# Fitting a minibinder to a DUF397 domain-containing protein

How can one small protein cover exposed hydrophobic side chains while also satisfying the charged and polar groups beside them? That is the problem posed by this site on a DUF397 domain-containing protein from Streptosporangiaceae, faced here by a helical minibinder of 90 residues. Every structure and outcome below is a model's prediction, untested by experiment.

Target sequence: MERGTWHTNPIDPATLTWRKSRRSDGGNGCVEVAVADSAPADAPHKANRGPLVLIRDSENPTGPVLAFTESELRAFFDGVKDGEFDDLI

Starting binder: GGLEKFLETLKKMAKYSPLARDIRELFIGMLKNKRLRRKAEEVEKSPDKERAKRELKRAAREAGLTGISDEAFEIALFFFLFAVEILKNA

Predicted starting complex, target first:
Amino acid sequence: MERGTWHTNPIDPATLTWRKSRRSDGGNGCVEVAVADSAPADAPHKANRGPLVLIRDSENPTGPVLAFTESELRAFFDGVKDGEFDDLI
Amino acid sequence: GGLEKFLETLKKMAKYSPLARDIRELFIGMLKNKRLRRKAEEVEKSPDKERAKRELKRAAREAGLTGISDEAFEIALFFFLFAVEILKNA
Repeated sequence: MERGTWHTNPIDPATLTWRKSRRSDGGNGCVEVAVADSAPADAPHKANRGPLVLIRDSENPTGPVLAFTESELRAFFDGVKDGEFDDLI
Repeated sequence: GGLEKFLETLKKMAKYSPLARDIRELFIGMLKNKRLRRKAEEVEKSPDKERAKRELKRAAREAGLTGISDEAFEIALFFFLFAVEILKNA
């Protein structure tokens, strides 16, 4: 057995392809979205949960990112489509 | 349902992400507080989006949501306005 250190390589956000949301065109700040196969440093438990959707503020590209699994985001979209927000707007 | 699951996901993420905690608080605020909700909707319609965002941030502080990062405002607003857009086109 090789003597060594087991370690996780967190995703480096600078290596990803970020796309701006169409909802944020026309201002300085916006949301950017990327897909990653590994998790950010603060969420290593998501590294093997399939592709992650990462979200950040475009004006702070070195700042914190938020990571969702596909199923976590699907819950949001399903809630919207099922009318759970209708009585609030 | 899906809304409750989404908010529970943010609650779990708040254990390791102050960003997720702040986003959850803001998102709930925009759902329940009519003044905050109206300010959020005005950002998309405003010809001066940076001023509208500053007004939203001020309204949030007045509602007791203090210490919230700029990143949390952008992301919470993204989710909220995305929901509104889907509902308008449903």

Each variant is built on the template, the best design so far, and compared with it. The starting binder is the first template, and edits always refer to the binder.

## 1. Variant p.Gly2Ile, p.Tyr16Lys, p.Glu85Tyr

What happens when p.Gly2Ile and p.Tyr16Lys in helix 1 join p.Glu85Tyr in helix 5?

Result: The variant comes out far behind in the prediction. In the template, Gly2 makes a backbone hydrogen bond to target Glu84, Tyr16 rests against target Asp42, Ala43 and His45, and Glu85 pairs with target Arg23. The variant cannot be placed reliably on the target, so its contacts offer no explanation.

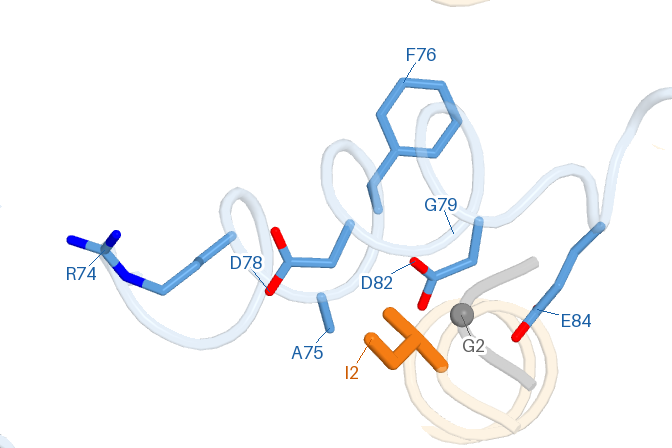
The p.Gly2Ile edit, with the old residue gray, the new one orange, and target residues including Ala75, Gly79 and Glu84 blue. The close-ups each come from a single predicted structure, whose polar contacts are dashed; the text counts only contacts that most of the models share.

## 2. Variant p.Met13Asp

How does helix 1 respond to a negative charge from p.Met13Asp?

Result: The edit is predicted to be helpful, and this variant becomes the template. Methionine lay against target Leu66 and Phe68; aspartate instead hydrogen-bonds to target His45 and forms a salt bridge with Lys46. Pairing with these polar neighbours apparently outweighs the hydrophobic contact given up.

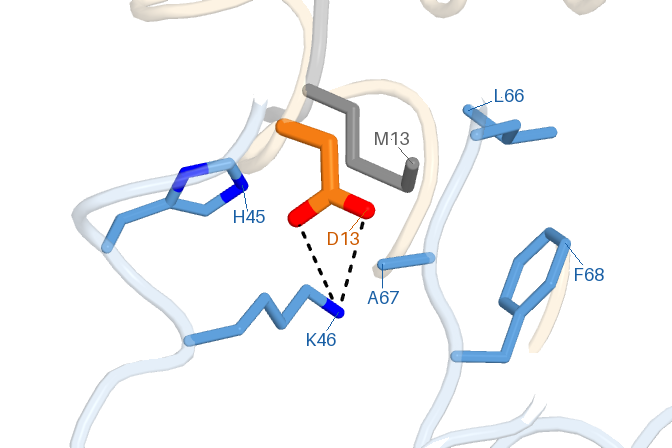
The p.Met13Asp edit with target His45, Lys46, Leu66 and Phe68.

## 3. Variant p.Leu3Lys

What does p.Leu3Lys do at the start of helix 1?

Result: It is predicted to be harmless, and the template stays. Like leucine, lysine touches target Glu84 and Phe85 and keeps a backbone hydrogen bond to Glu84. Its long hydrocarbon stem probably stands in for leucine.

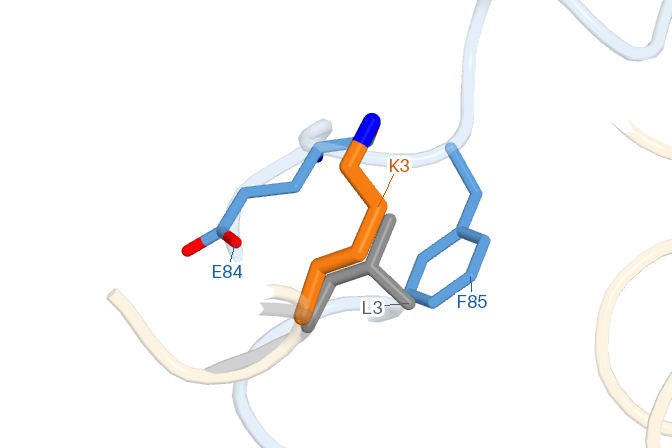
The p.Leu3Lys edit beside target Glu84 and Phe85.

## 4. Variant p.Asp13Glu, p.Ile23Leu, p.Phe78Asp

How do p.Asp13Glu, p.Ile23Leu and p.Phe78Asp, in helices 1, 2 and 5, fare together?

Result: They come out behind in the prediction. Glu13 retains target His45 and Lys46, and residue 23 still only grazes target Leu66. Phe78 covered target Ser21 and Val31, whereas aspartate reaches only Val31. Putting a charge against that nonpolar side chain is the likeliest cost, though it is not isolated.

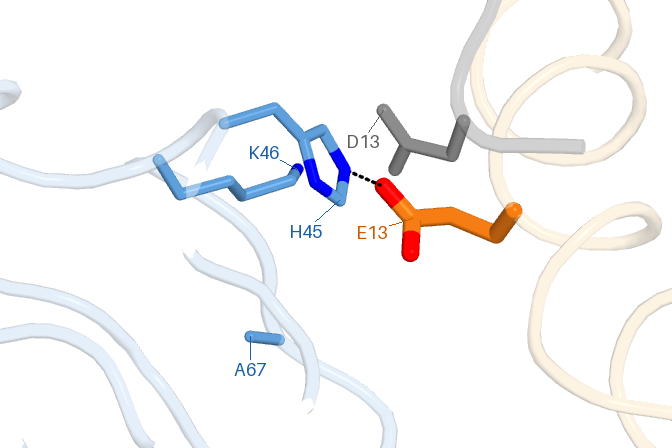
The p.Asp13Glu edit with target His45, Lys46 and Ala67.

## 5. Variant p.Phe78Leu

What follows when p.Phe78Leu replaces the ring with a branched hydrocarbon?

Result: The edit is predicted to be harmful. The binder shifts, and residue 78 leaves target Ser21 and Val31 for Ile55, Arg56, Asp57, Pro64 and Leu66. Binder Thr9 and Leu10 also lose target Phe68, suggesting that the ring helps position the whole binder.

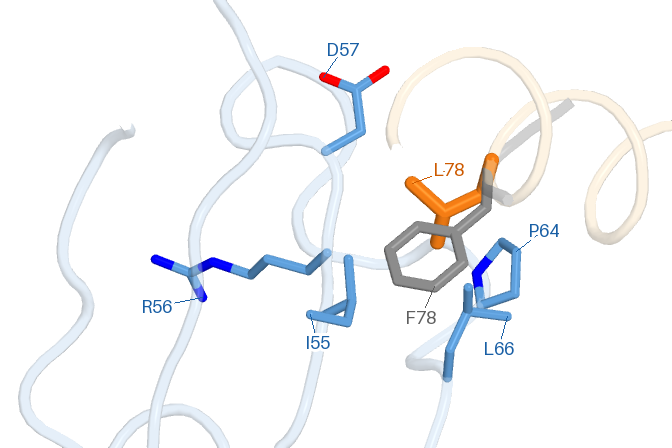
The p.Phe78Leu edit near target Ile55, Asp57 and Leu66, with the old binder overlaid on the new pose.

## 6. Variant p.Gly2Glu, p.Thr9Tyr, p.Asp70Tyr

What is the effect of p.Gly2Glu and p.Thr9Tyr in helix 1, with p.Asp70Tyr in helix 5?

Result: The prediction puts this variant behind. Glu2 keeps the backbone bond to target Glu84 but brings its charge near target Asp78. Residue 9 retains target Glu72 and loses Phe68, while Tyr70 makes fuller contact with target Asp57. Charge repulsion and lost packing may both contribute.

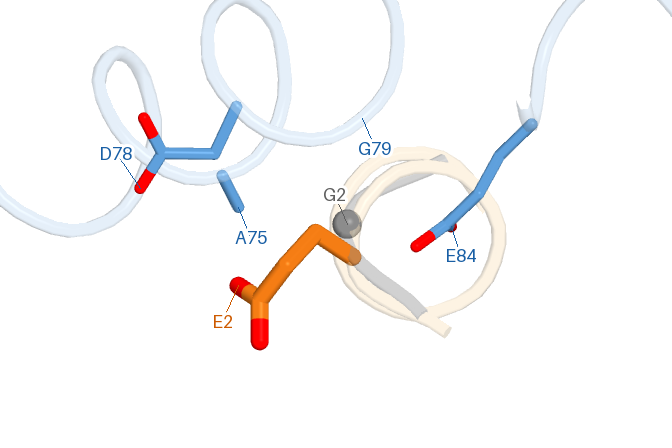
The p.Gly2Glu edit with target Ala75, Asp78 and Glu84.

## 7. Variant p.Phe78Val

How does the compact side chain of p.Phe78Val compare?

Result: Valine comes out behind in the prediction. It still touches target Val31 but no longer reaches Ser21. Taken with leucine and aspartate, this suggests that the position needs a ring's breadth as well as nonpolar character.

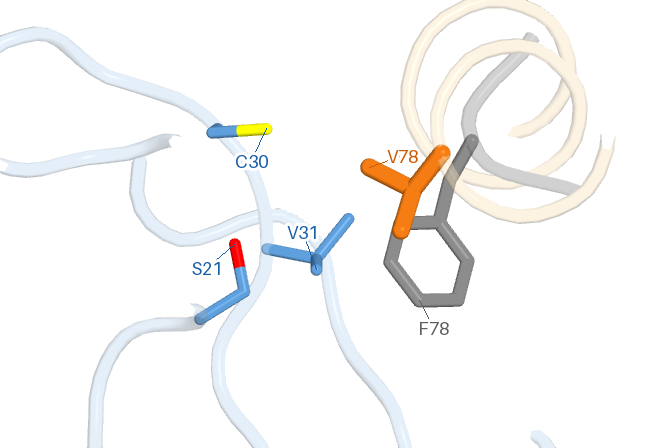
The p.Phe78Val edit beside target Ser21, Cys30 and Val31.

## 8. Variant p.Leu31Val, p.Glu74Asn, p.Leu87Lys

Where does p.Leu31Val in helix 2, with p.Glu74Asn and p.Leu87Lys in helix 5, leave the design?

Result: It comes out ahead in the prediction and becomes the template. Binder Val31 keeps target Phe85 and Leu88 and adds Ile89. Asn74 hydrogen-bonds to target Asp57, where glutamate had set acid against acid. Lys87 gives up target Val80 and Ile89, keeps Phe85 and forms a salt bridge with Asp86. Better charge matching is a plausible cause, but no single edit can take the credit.

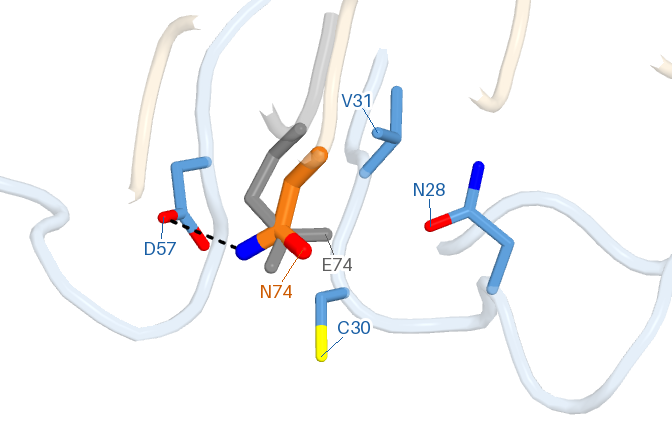
The p.Glu74Asn edit with target Asn28, Cys30 and Asp57.

## 9. Variant p.Gly29Ala, p.Val31Leu, p.Phe82Met

Do p.Gly29Ala and p.Val31Leu in helix 2, plus p.Phe82Met in helix 5, alter the standing?

Result: The variant is about level in the prediction and is not kept. Binder residue 29 has no lasting target contact either way, and Leu31 meets the same partners as valine. Residue 82 extends from target Phe76 to Arg23 and Phe77 as well, without evident net benefit.

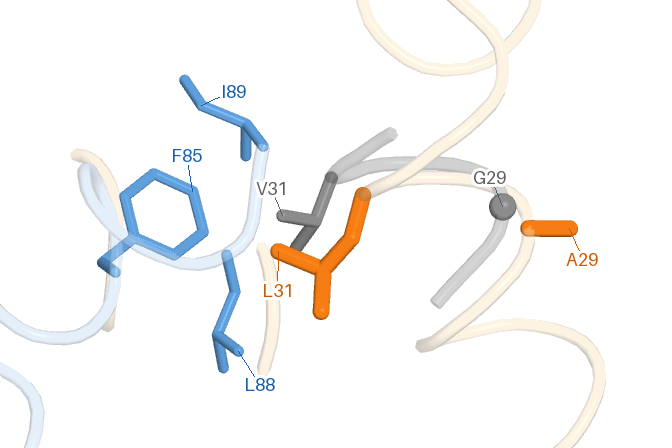
The p.Val31Leu and p.Gly29Ala edits, with target Phe85, Leu88 and Ile89.

## 10. Variant p.Leu3Tyr, p.Val43Leu, p.Phe78Tyr

What comes of p.Leu3Tyr, p.Val43Leu and p.Phe78Tyr, in helices 1, 3 and 5?

Result: Together they are predicted to be harmless, leaving the template unchanged. Tyr3 touches target Phe85 and Leu88 but loses the backbone bond to Glu84, while Leu43 newly reaches target Asn28. Tyr78 preserves contact with target Ser21 and Val31 and hydrogen-bonds to Ser21 and Arg23. This fits an aromatic preference at 78, although gains and losses may be cancelling.

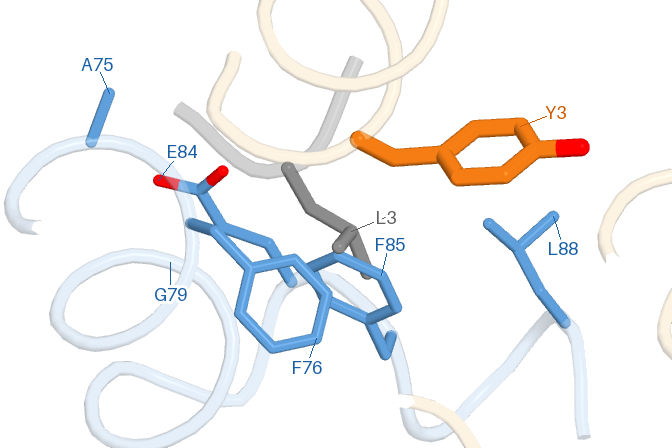
The p.Leu3Tyr edit near target Glu84, Phe85 and Leu88.

## 11. Variant p.Gly2Ile, p.Leu3Arg, p.Lys32Glu

How do p.Gly2Ile and p.Leu3Arg in helix 1 combine with p.Lys32Glu in helix 2?

Result: The combination is predicted to be harmful. Ile2 meets target Ala75 and Gly79, but binder residues 2 and 4 lose their backbone bonds to target Glu84. Arg3 gains a salt bridge with target Asp87, and residue 32 loses a glancing contact with target Leu88. Bulk at position 2 may unseat the helix tip.

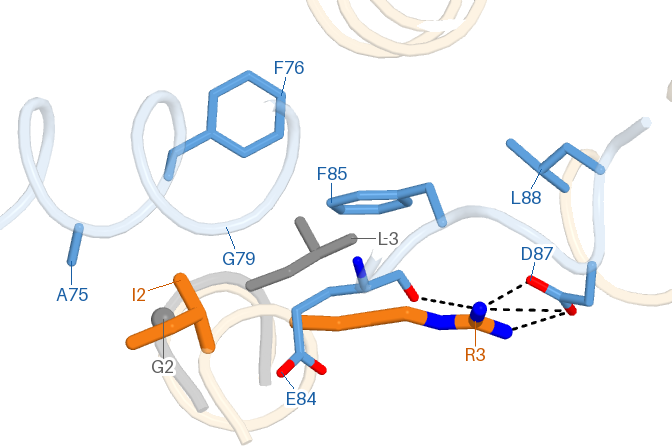
The p.Leu3Arg and p.Gly2Ile edits with target Ala75, Glu84 and Asp87.

## 12. Variant p.Glu71Ser, p.Phe82Leu, p.Ala90Gln

What do p.Glu71Ser and p.Phe82Leu in helix 5 do alongside p.Ala90Gln at the chain's end?

Result: The prediction places them ahead, and all three enter the template. Ser71 keeps glutamate's hydrogen bond to target Asn60 and also bonds to Asp57. Leu82 touches target Phe77 as well as Phe76, and Gln90 bonds to the backbone of target Lys81, where alanine had no stable contact. Removing another acid near target Asp57 may help, though the contributions cannot be separated.

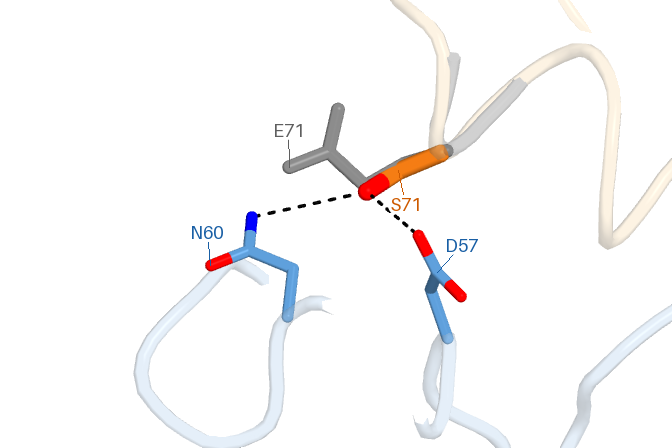
The p.Glu71Ser edit beside target Asp57 and Asn60.

## 13. Variant p.Lys12Glu

Does reversing a helix 1 charge with p.Lys12Glu matter?

Result: The prediction is essentially unchanged, and the template remains. Neither side chain engages the target consistently, which probably explains the tolerance.

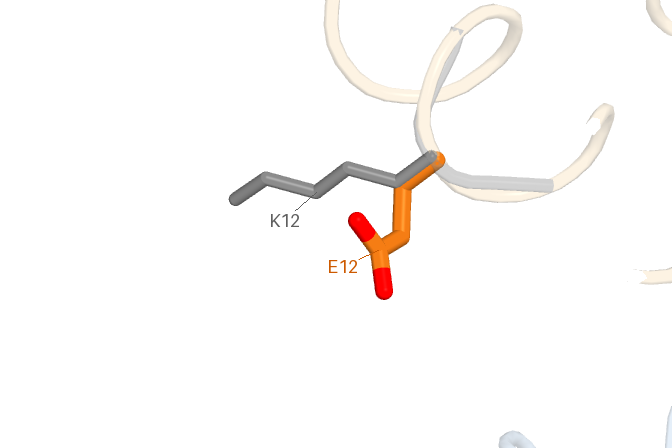
The p.Lys12Glu edit, with no target residue near enough to draw.

## 14. Variant p.Leu3Lys, p.Phe27Asn, p.Lys49Gln

How does the design take p.Leu3Lys, p.Phe27Asn and p.Lys49Gln, in helices 1, 2 and 4?

Result: The set is predicted to be harmless but is not carried forward. Lys3 keeps its backbone bond to target Glu84 and pairs with Asp87. Residue 27 lets go of target Phe76, and residue 49 of target Gly27. Those contacts may be dispensable, or offset by the new salt bridge.

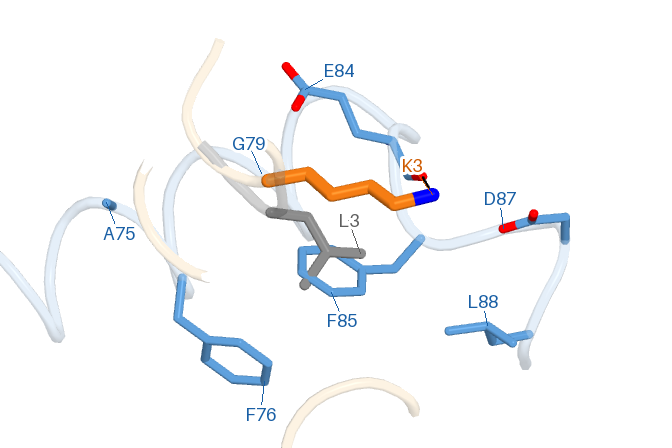
The p.Leu3Lys edit with target Glu84, Phe85 and Asp87.

## 15. Variant p.Leu19Tyr, p.Asn74Gln, p.Phe79Ile

What happens with p.Leu19Tyr in helix 2 and p.Asn74Gln and p.Phe79Ile in helix 5?

Result: This variant falls behind in the prediction. Tyr19 keeps target Pro64 and trades Leu66 for Val65. Gln74 lacks asparagine's hydrogen bonds to target Asp57 and Glu59. Phe79 spanned target Ile55, Phe68, Leu73 and Phe76, whereas isoleucine reaches only Phe76. Either the lost bonds or the underfilled hydrophobic patch could be responsible.

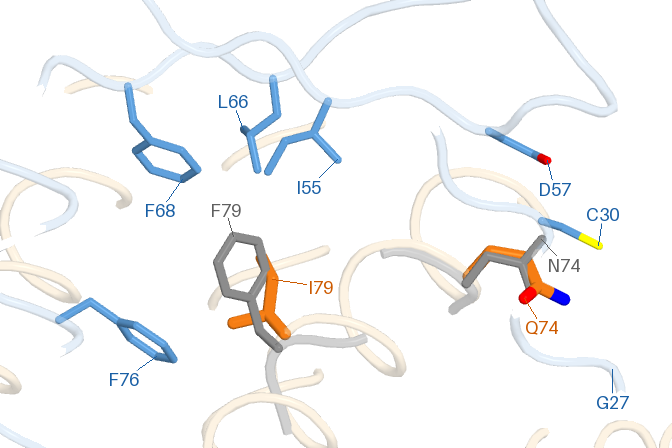
The p.Asn74Gln and p.Phe79Ile edits with target Ile55, Asp57, Phe68 and Phe76.

## 16. Variant p.Phe6Asp

What does a carboxylate from p.Phe6Asp do in helix 1?

Result: It is predicted to be harmful. Phenylalanine lay against target Phe68 and Phe76. Aspartate touches target Ala75 and Phe76, bonding to the latter's backbone, but leaves Phe68; binder Phe79 also loses target Phe68 and Leu73. A hydrogen bond seems poor compensation for placing charge in an aromatic cluster.

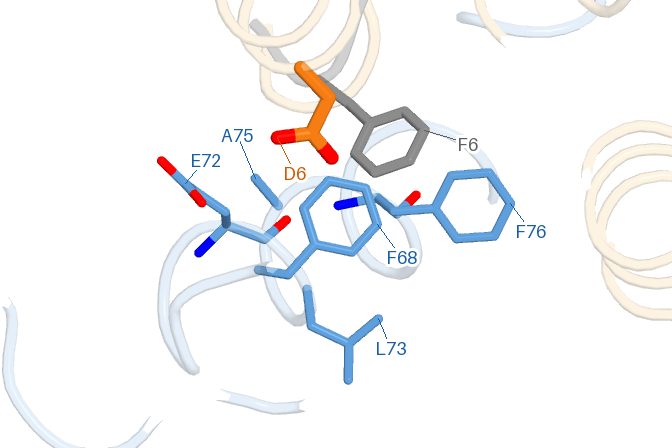
The p.Phe6Asp edit among target Phe68, Ala75 and Phe76.

## 17. Variant p.Val31Phe, p.Glu44Gln, p.Asn74Phe

How do p.Val31Phe, p.Glu44Gln and p.Asn74Phe, in helices 2, 3 and 5, compare with the template?

Result: They come out behind in the prediction. Phe31 keeps target Leu88 but exchanges Phe85 and Ile89 for Asp87. Gln44 loses the salt bridge to target Arg23, and Phe74 lies against target Cys30 and Asp57 without asparagine's hydrogen bonds. Any of these losses could contribute.

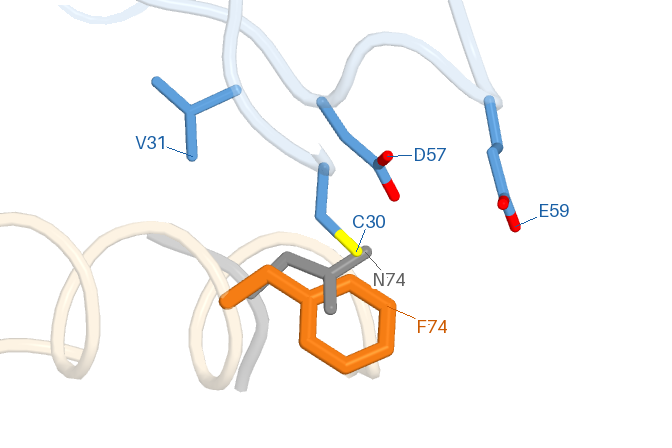
The p.Asn74Phe edit with target Cys30, Asp57 and Glu59.

## What this target wants from a binder

Variant 12 is the best overall, far ahead of the start in the prediction and with a confidently modelled interface. It carries p.Met13Asp, p.Leu31Val, p.Glu71Ser, p.Glu74Asn, p.Phe82Leu, p.Leu87Lys and p.Ala90Gln.

Final binder: GGLEKFLETLKKDAKYSPLARDIRELFIGMVKNKRLRRKAEEVEKSPDKERAKRELKRAAREAGLTGISDSAFNIALFFFLLAVEIKKNQ

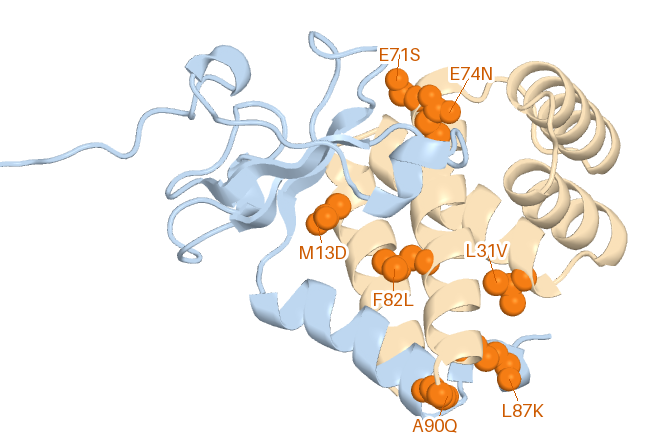
The final complex, with the target pale blue, the binder pale orange and side chains that differ from the start as orange spheres.

The predictions favor an interface carried mainly by helices 1 and 5. Binder Phe6 and Phe79 cover the hydrophobic patch around target Phe68 and Phe76, an aromatic ring at 78 spans target Ser21 and Val31, and an acid at 13 meets target His45 and Lys46. Single edits support the choices at 6, 13 and 78.

On the less direct evidence of combined edits, they favor short, neutral hydrogen-bonding side chains at 71 and 74 beside target Asp57, lysine at 87 facing target Asp86, and acids at 44 and 85 near target Arg23. An aliphatic residue suits binder position 31, and glycine suits position 2, where the backbone meets target Glu84. Binder positions 3 and 12 allow more freedom.

The changes the predictions disfavor are replacing the rings at 6, 78 and 79 with smaller side chains, enlarging position 2, putting charge into the hydrophobic patch, and setting acids against the target's Asp57 or Asp78.